# Designing an antibody Fv against GTP cyclohydrolase

The target is a bacterial GTP cyclohydrolase.

Target sequence: MFLIELTYIRDLAYIDSLLRAHNAFLQQHYDAGHFLFSGRKVPREGGLIVANFSSLQAAHEAIQQDPFYQYGAAEYRFIEFAPTRVHPDAQQQFEHVVNNN

Starting Fv, with VH and VL each numbered sequentially: VH: DVQLQESGPSLVKPSQTLSLTCSVTGDSISIKAWSWIRKFPGNRLEYMGYVTKSGNTYYNPSLKSRISITRDTSKNQYYLDLNSVTTEDTATYYCANLDGDYWGQGTLVTVSA VL: DIVLTQSPATLSVTPGNSVSLSCRASQSTLGPSHWYQQKSHESPRLLIKATTTLASGIPSRFSGSGSGTDFTLSINSVETEDFGMYFCQQDDGPLLTFGGGTKLEIK

Predicted structure:
């Protein structure tokens, strides 16, 4: 599992001009089962994506499809983690990615 | 509130390195991306490159082998180095933030023997 | 590489009339366009960012539009302080490119 942090390097007018294309990129990866949830930082200086990829290389290759990457609108930090706990109400949705310690 | 000021030599000899400093006041350079642009005789603008918040650099491919943009966050300054200059590098050089809201006054650099 | 072609190269206008300045990209991109004004002995001044957004402190007689390869800066009722050079700028990924400029001058 990866936490992918986006940090905007352009102003919000620039970001908003690419937002429809960025949302289409997100939807493609939600449909593929790669992205689990995502959202904007507070304050709006970037975003976060929780993603299930088999490797760091796969996560990087997917991000190259993001319009924010292609137009230099954001920079990305990748943190790999192994989920060990999930809230009981979400147990069924995440049981294949959680390793109980 | 944010102000940018270019400084450096006004005359550089061919084959030398052109080195310029942009001093920024009213904002921390660590929270924005910063660029260099030049204007040739004849009013043609050329975007040279920029440095991001994390220190990553992006250069115009026509300059990539000769250009270096660096920064010193402790001095709130960023720098242009352009190697192996020719008379064709004679231009007015501007520093600006990447989004283009703030520009320095510009400095004319002449490359001449 | 993207090439931005601005037309006309020079535009003569009587103050009070309206004008449109054209910027054409050699190929379509998702990148937004920006417009700058530069008067003699001054630094460039951002007028329009992200194709349609008026920059801070810019009068509402300026507006931007366009998509794909065709972008336009419009000046409604030109004033005497508007004469000077106008440049479009567009991004093609991380590469930023300026057009050749349009000179707006008094007729």
């Amino acid at each position: 599992m990866f936490l992918i942090e986006l940090t905007y390097i352009r102003d919000l007018a620039y970001i908003d001009s690419l937002l429809r294309a960025h949302n289409a990129f997100l939807q493609q990866h939600y449909d593929a089962g790669h992205f689990l949830f995502s959202g904007r930082k507070v304050p709006r200086e970037g975003g976060l994506i929780v993603a299930n990829f088999s490797s760091l290389q796969a996560a990087h290759e997917a991000i190259q499809q993001d319009p924010f990457y292609q137009y230099g609108a954001a920079e990305y930090r990748f943190i790999e983690f192994a989920p060990t706990r999930v809230h009981p109400d979400a147990q069924q949705q995440f049981e294949h990615v959680v390793n109980n310690n | 509130d944010v102000q940018l000021q270019e400084s450096g030599p006004s005359l550089v000899k061919p084959s030398q390195t052109l080195s310029l400093t942009c001093s920024v006041t009213g904002d921390s350079i660590s929270i924005k991306a910063w660029s260099w642009i030049r204007k040739f005789p004849g009013n043609r603008l050329e975007y040279m490159g920029y440095v991001t918040k994390s220190g990553n650099t992006y250069y115009n491919p026509s300059l990539k082998s000769r250009i270096s943009i660096t920064r010193d966050t402790s001095k709130n300054q960023y720098y242009l180095d352009l190697n192996s200059v020719t008379t064709e590098d004679t231009a007015t050089y501007y520093c600006a933030n990447l989004d283009g809201d703030y520009w320095g006054q510009g400095t004319l650099v002449t490359v001449s023997a | 590489d993207i090439v931005l072609t601005q037309s006309p190269a020079t535009l003569s206008v009587t103050p009070g009339n309206s004008v449109s300045l054209s910027c054409r990209a050699s190929q379509s991109t998702l990148g937004p366009s920006h417009w700058y004004q530069q008067k003699s002995h001054e630094s460039p001044r951002l007028l329009i960012k992200a194709t349609t957004t008026l920059a801070s402190g810019i009068p509402s007689r300026f507006s931007g539009s366009g998509s794909g390869t065709d972008f336009t800066l419009s000046i409604n009722s030109v004033e005497t302080e508007d004469f000077g050079m106008y440049f479009c700028q567009q991004d093609d990924g991380p590469l930023l490119t300026f057009g050749g400029g349009t000179k707006l001058e008094i007729k």

All structures and binding effects described here are computer predictions, not measurements.

## CDR-H3, CDR-L1 and CDR-L3

What happens if VH Leu98 changes to Thr and VL Gly93 to Thr?

Prediction: This mutant is expected to be a much weaker binder than the starting design. Leu98, in CDR-H3, rests against target Arg10, while Gly93, in CDR-L3, grazes target Gln70 and Tyr71. The mutant yields no reliable bound structure, and neither substitution can be blamed individually.

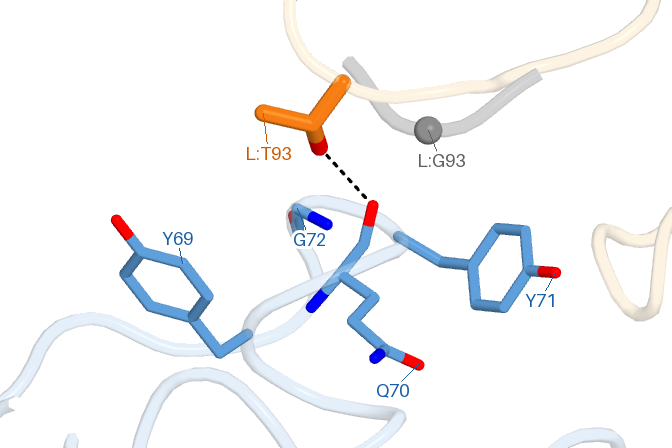
VL Gly93 to Thr near target Gln70 and Tyr71, with the old side chain gray, the new one orange and target residues blue. Here and below, any dashes link polar atoms that lie close in one sampled model; the description keeps to bonds found in a majority of the models.

How does VL Leu30 to His, in CDR-L1, compare with the starting design?

Prediction: A weaker binder is expected. Leu30 packs against target Tyr71 and hydrogen-bonds to it through its own backbone. His only brushes target Leu18 and Tyr71, and VL Pro32 loses contact with target Ser17. The polar ring seems a poor substitute for leucine's hydrophobic surface.

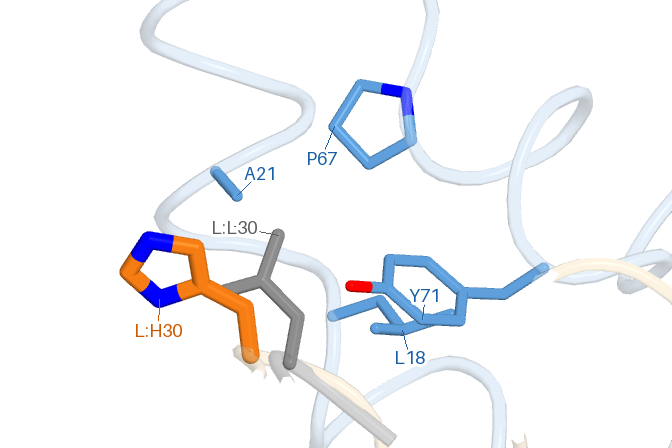
VL Leu30 to His near target Leu18 and Tyr71.

What about VL Asp91 to Ser, in CDR-L3?

Prediction: The mutant is expected to be a stronger binder and becomes the current lead. Asp91 forms a salt bridge with target Arg10, and both packs against and hydrogen-bonds to target Tyr14. Ser keeps only the hydrogen bond, and VL Pro32 leaves target Ser17. However, VL His34 now bonds to target Arg10, while VH Asn56 and Tyr58 gain contacts with target Glu75. Stripping water from a carboxylate is costly, and the salt bridge may not repay that cost.

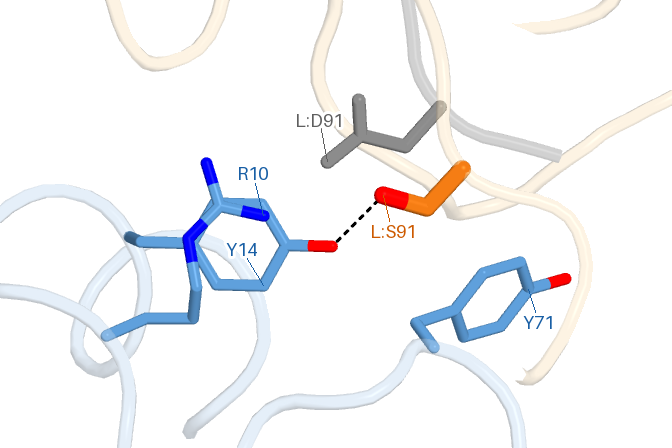
VL Asp91 to Ser near target Arg10, Tyr14 and Tyr71.

## Around target Arg10, Asp11, Tyr14 and Glu75

What does VH Asp99 to Asn do to the current lead?

Prediction: It is expected to make a weaker binder. Asp99, in CDR-H3, forms a salt bridge with target Arg10 and bonds to the backbone of target Asp11, despite lying near that residue's negative charge. Asn keeps the packing and hydrogen-bonds to both, but is neutral. Here the salt bridge appears to outweigh the repulsion.

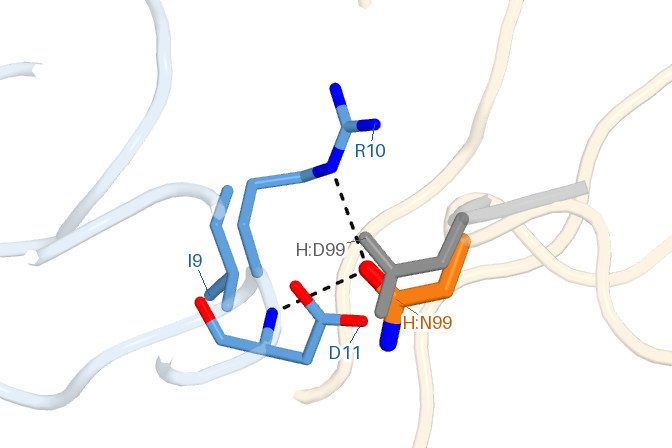
VH Asp99 to Asn beside target Arg10 and Asp11.

And if VL Ser91 changes to Gly?

Prediction: We again expect a weaker binder. Ser91 hydrogen-bonds to target Tyr14, whereas Gly makes no lasting contact. Removing the side chain probably leaves a gap and may loosen the loop.

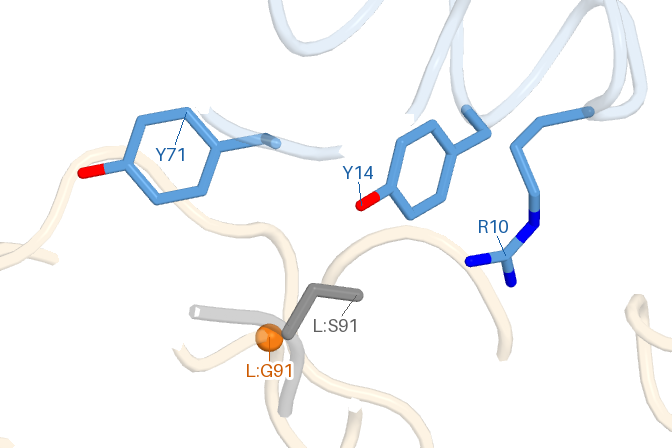
VL Ser91 to Gly near target Arg10, Tyr14 and Tyr71.

Where does VH Tyr58 to Asn, in CDR-H2, leave us?

Prediction: This mutant is expected to bind about as well as the current lead, which is retained. The shorter Asn loses tyrosine's hydrogen bond to target Glu75. VH Asn56 also stops packing there and VL Gly93 loses a backbone bond to target Gln70, while VL Pro32 regains target Ser17. Other CDR-H2 residues still bond to Glu75, perhaps making Tyr58 dispensable.

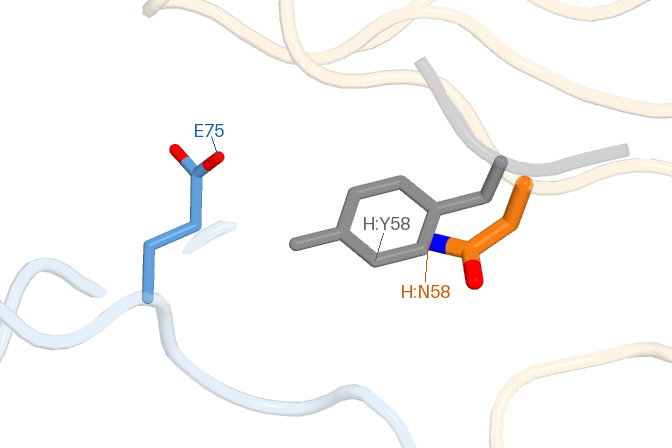
VH Tyr58 to Asn near target Glu75.

What follows from combining VH Asp99 to Glu with VL Lys49 to Arg?

Prediction: The pair is expected to give a weaker binder. Glu99 reproduces the aspartate's contacts with target Arg10 and Asp11. Arg49, in the framework, keeps lysine's salt bridge to target Asp11 and adds packing against target Ala13. These contacts do not explain the decline, though either larger side chain might fit less comfortably.

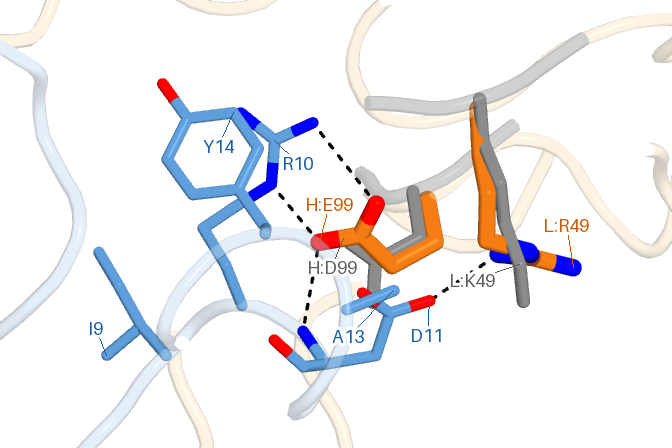
VH Asp99 to Glu and VL Lys49 to Arg around target Arg10, Asp11 and Ala13.

## Facing target Ile9, Tyr14 and Tyr71

Suppose VH Ala33 changes to His and VL Ser91 to Pro?

Prediction: A stronger binder is expected, and the current lead takes on both substitutions. In CDR-H1, Ala33 hardly reaches target Ile9, but His packs against it. Pro91 trades serine's hydrogen bond to target Tyr14 for packing against target Tyr71. VL Thr53 also gains contact with target Ala13, while VL Gly93 loses its backbone bond to target Gln70. Better coverage of hydrophobic surface is a plausible cause, but the credit cannot be divided.

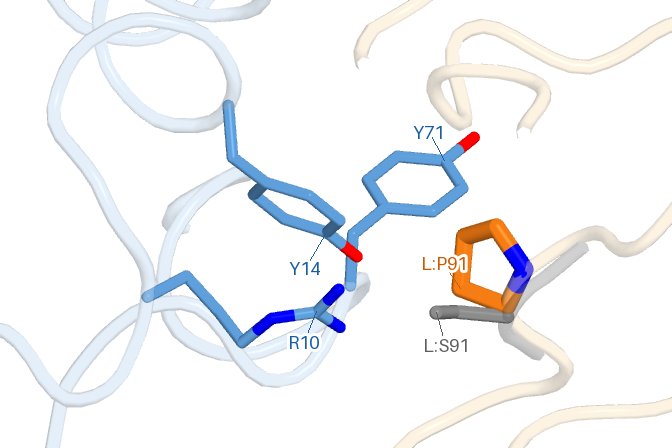
VL Ser91 to Pro near target Tyr14 and Tyr71.

How does the current lead respond to VH His33 to Ala together with VL Pro91 to Glu?

Prediction: The mutant is expected to be a far weaker binder. His33 and Pro91 pack against target Ile9 and Tyr71 respectively, and with both replaced, no dependable binding arrangement emerges. Earlier designs tolerate Ala33, so suspicion falls on the acidic Glu91, although it is not tested alone.

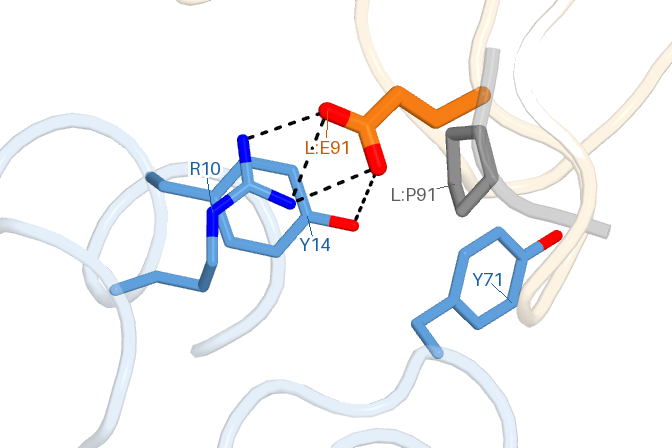
VL Pro91 to Glu near target Arg10, Tyr14 and Tyr71.

What is the effect of VH His33 to Ile?

Prediction: Expect a weaker binder. Both side chains pack against target Ile9, and VH Tyr50 joins that contact in the mutant. The contacts alone offer no explanation; a flat ring may simply fit better than a branched chain.

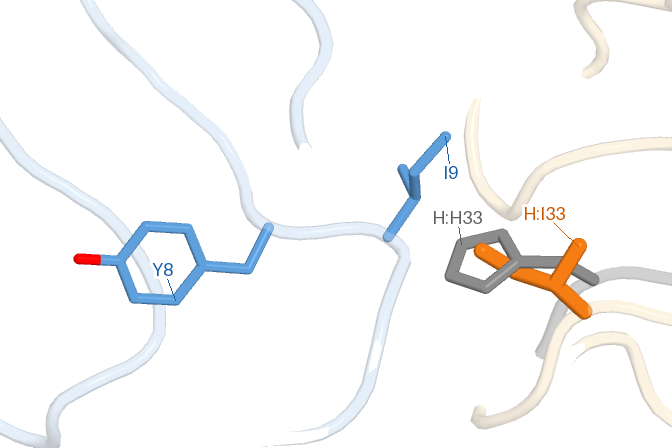
VH His33 to Ile beside target Tyr8 and Ile9.

What comes of VL Pro32 to Leu with VL Pro91 to Asp?

Prediction: A much weaker binder is expected. Leu32, in CDR-L1, keeps proline's packing against target Tyr14 and Leu18 and adds target Tyr71. Asp91 keeps Tyr71 and recovers its starting contacts with target Arg10 and Tyr14. Across the interface, though, VH Thr52 loses target Ile9, while VH Asn56 and Tyr58 lose contacts with target Glu75. This fits the idea that an acid is unwelcome at VL 91, but replacing two rigid prolines could also unsettle the loops.

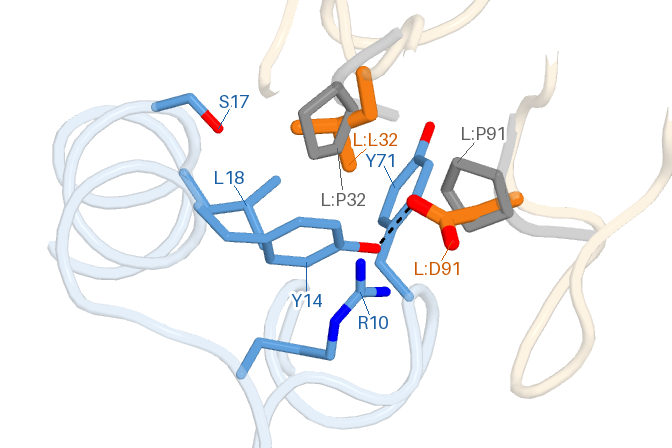
VL Pro32 to Leu and VL Pro91 to Asp among target Arg10, Tyr14, Leu18 and Tyr71.

## Along target Tyr69 to Glu75

How does VH Asn56 to Asp, in CDR-H2, fare?

Prediction: This mutant is expected to be a weaker binder than the current lead. Asn56 packs against target Glu75 and hydrogen-bonds to it. Asp has nearly the same shape, but loses both contacts and sets one negative charge beside another. Repulsion and the missing hydrogen-bond donor are the likely causes.

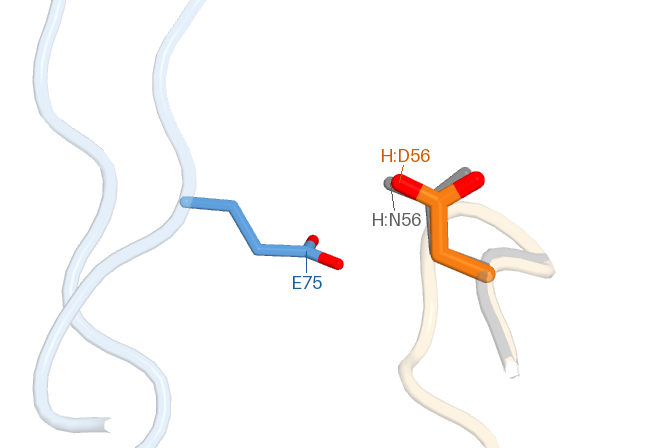
VH Asn56 to Asp beside target Glu75.

What happens with VL Leu30 to Thr?

Prediction: The substitution is expected to yield a weaker binder. Like His earlier, Thr only skims target Leu18 and Tyr71, losing leucine's packing and backbone bond to Tyr71. A new hydrogen bond from VL Thr29 to that tyrosine apparently does not compensate.

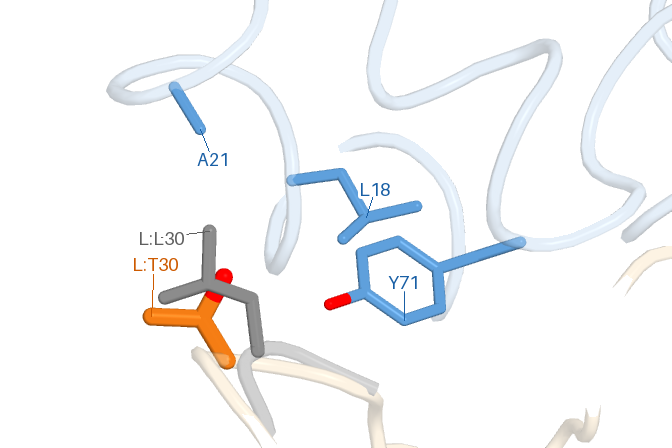
VL Leu30 to Thr near target Leu18 and Tyr71.

And VL Pro94 to Arg, in CDR-L3?

Prediction: This mutant is expected to be a stronger binder, and it becomes the current lead. Pro94 makes only glancing contact with target Gln70 and Gly72. Arg packs against target Tyr69 and Gly72 and hydrogen-bonds to the backbone of target Tyr69 and Ala74. Its length seems to engage surface that proline cannot reach.

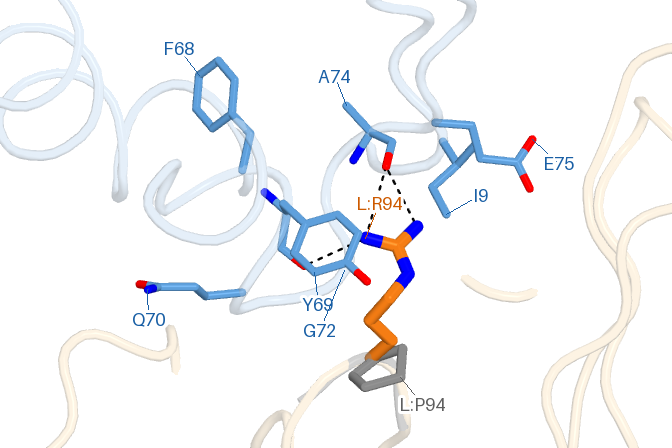
VL Pro94 to Arg near target Tyr69, Gly72 and Ala74.

What if we then change VL Arg94 to Phe?

Prediction: The expected result is an equally good binder, so the current lead keeps Arg. Phe gives up arginine's hydrogen bonds but packs against target Ile9, Tyr69, Gly72 and Ala74, while VL Gly93 gains a backbone bond to target Gly72. Filling this space appears to matter more than carrying a charge.

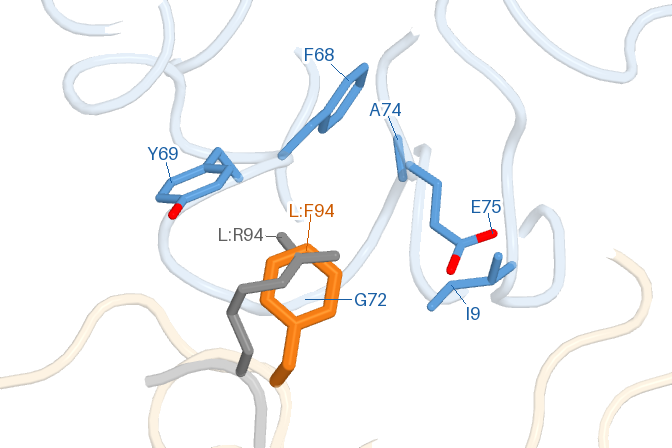
VL Arg94 to Phe near target Ile9, Tyr69, Gly72 and Ala74.

## Along target Ile9 to Tyr14

What does VH Leu98 to Phe bring?

Prediction: A weaker binder is expected. Both residues pack against target Ile9 and Arg10, so the ring finds no new partner, and VL Lys49 loses its packing against target Ala13. The extra bulk may nudge the surrounding interface out of place.

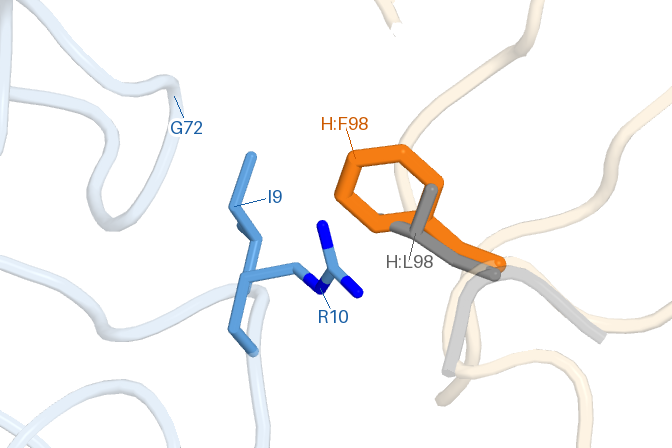
VH Leu98 to Phe beside target Ile9 and Arg10.

How about VL Ala50 to His, in CDR-L2?

Prediction: We expect a substantially weaker binder. Ala50 sits against Ala13 in a target helix. His keeps that contact, adds packing against target Tyr14 and hydrogen-bonds to target Asp11. Yet VL Lys49 and Thr53 both lose Ala13, and VH Asp101 is no longer near Asp11. The ring probably wedges apart surfaces that alanine lets meet closely.

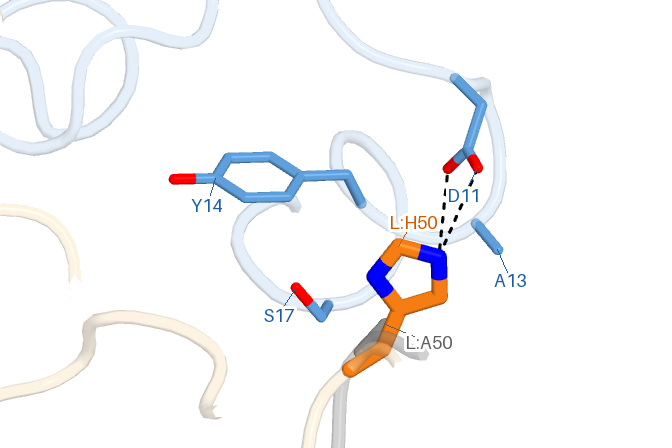
VL Ala50 to His near target Asp11, Ala13 and Tyr14.

What is the outcome of VH Asp99 to Met?

Prediction: The mutant is expected to be a weaker binder. Met still packs against target Arg10 and Asp11, but loses the salt bridge to the first and the bond to the second's backbone. VH Asp99 and Asp101 no longer place negative charge near Asp11, yet that relief is evidently insufficient. As with Asn, packing does not seem to replace the charge pair.

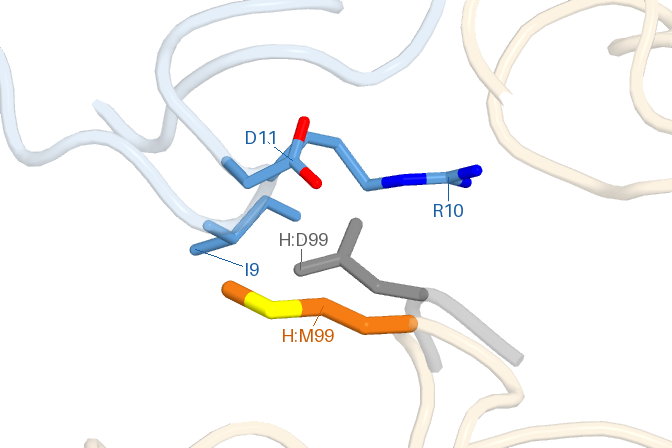
VH Asp99 to Met beside target Arg10 and Asp11.

## The whole interface

The best design differs from the start by VH Ala33 to His, VL Asp91 to Pro and VL Pro94 to Arg. It is expected to be a much stronger binder, and its interface is modelled with confidence.

Final sequence: VH: DVQLQESGPSLVKPSQTLSLTCSVTGDSISIKHWSWIRKFPGNRLEYMGYVTKSGNTYYNPSLKSRISITRDTSKNQYYLDLNSVTTEDTATYYCANLDGDYWGQGTLVTVSA VL: DIVLTQSPATLSVTPGNSVSLSCRASQSTLGPSHWYQQKSHESPRLLIKATTTLASGIPSRFSGSGSGTDFTLSINSVETEDFGMYFCQQPDGRLLTFGGGTKLEIK

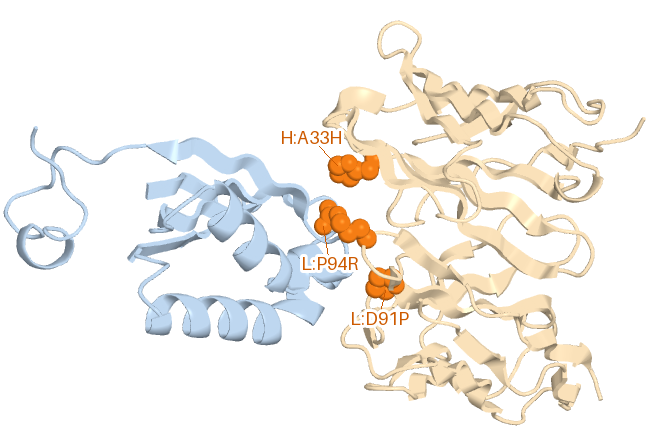
The final complex, with the target pale blue, the binder pale orange and side chains that differ from the start shown as orange spheres.

At the target loop carrying Ile9, Arg10 and Asp11, the predictions favor His at VH 33, Leu at VH 98 and Asp at VH 99, with VL Lys49 pairing with target Asp11. Against target Ala13 they favor a small side chain, Ala, at VL 50. Target Glu75 suits neutral hydrogen-bond donors in CDR-H2, notably VH Asn56, while VH Tyr58 is replaceable.

Around target Tyr14 and Tyr71, the predictions favor hydrophobic Leu at VL 30 and a compact, uncharged side chain at VL 91, either Ser or, alongside VH His33, Pro. At VL 94 they favor a large residue, Arg or Phe, reaching target Tyr69, Gly72 and Ala74.

They argue against acids at VL 91 and VH 56, Gly at VL 91, polar replacements at VL 30, losing the charge at VH 99, and added bulk at VL 50 or VH 98. A new contact appears worthwhile only when the rest of the interface can accommodate it.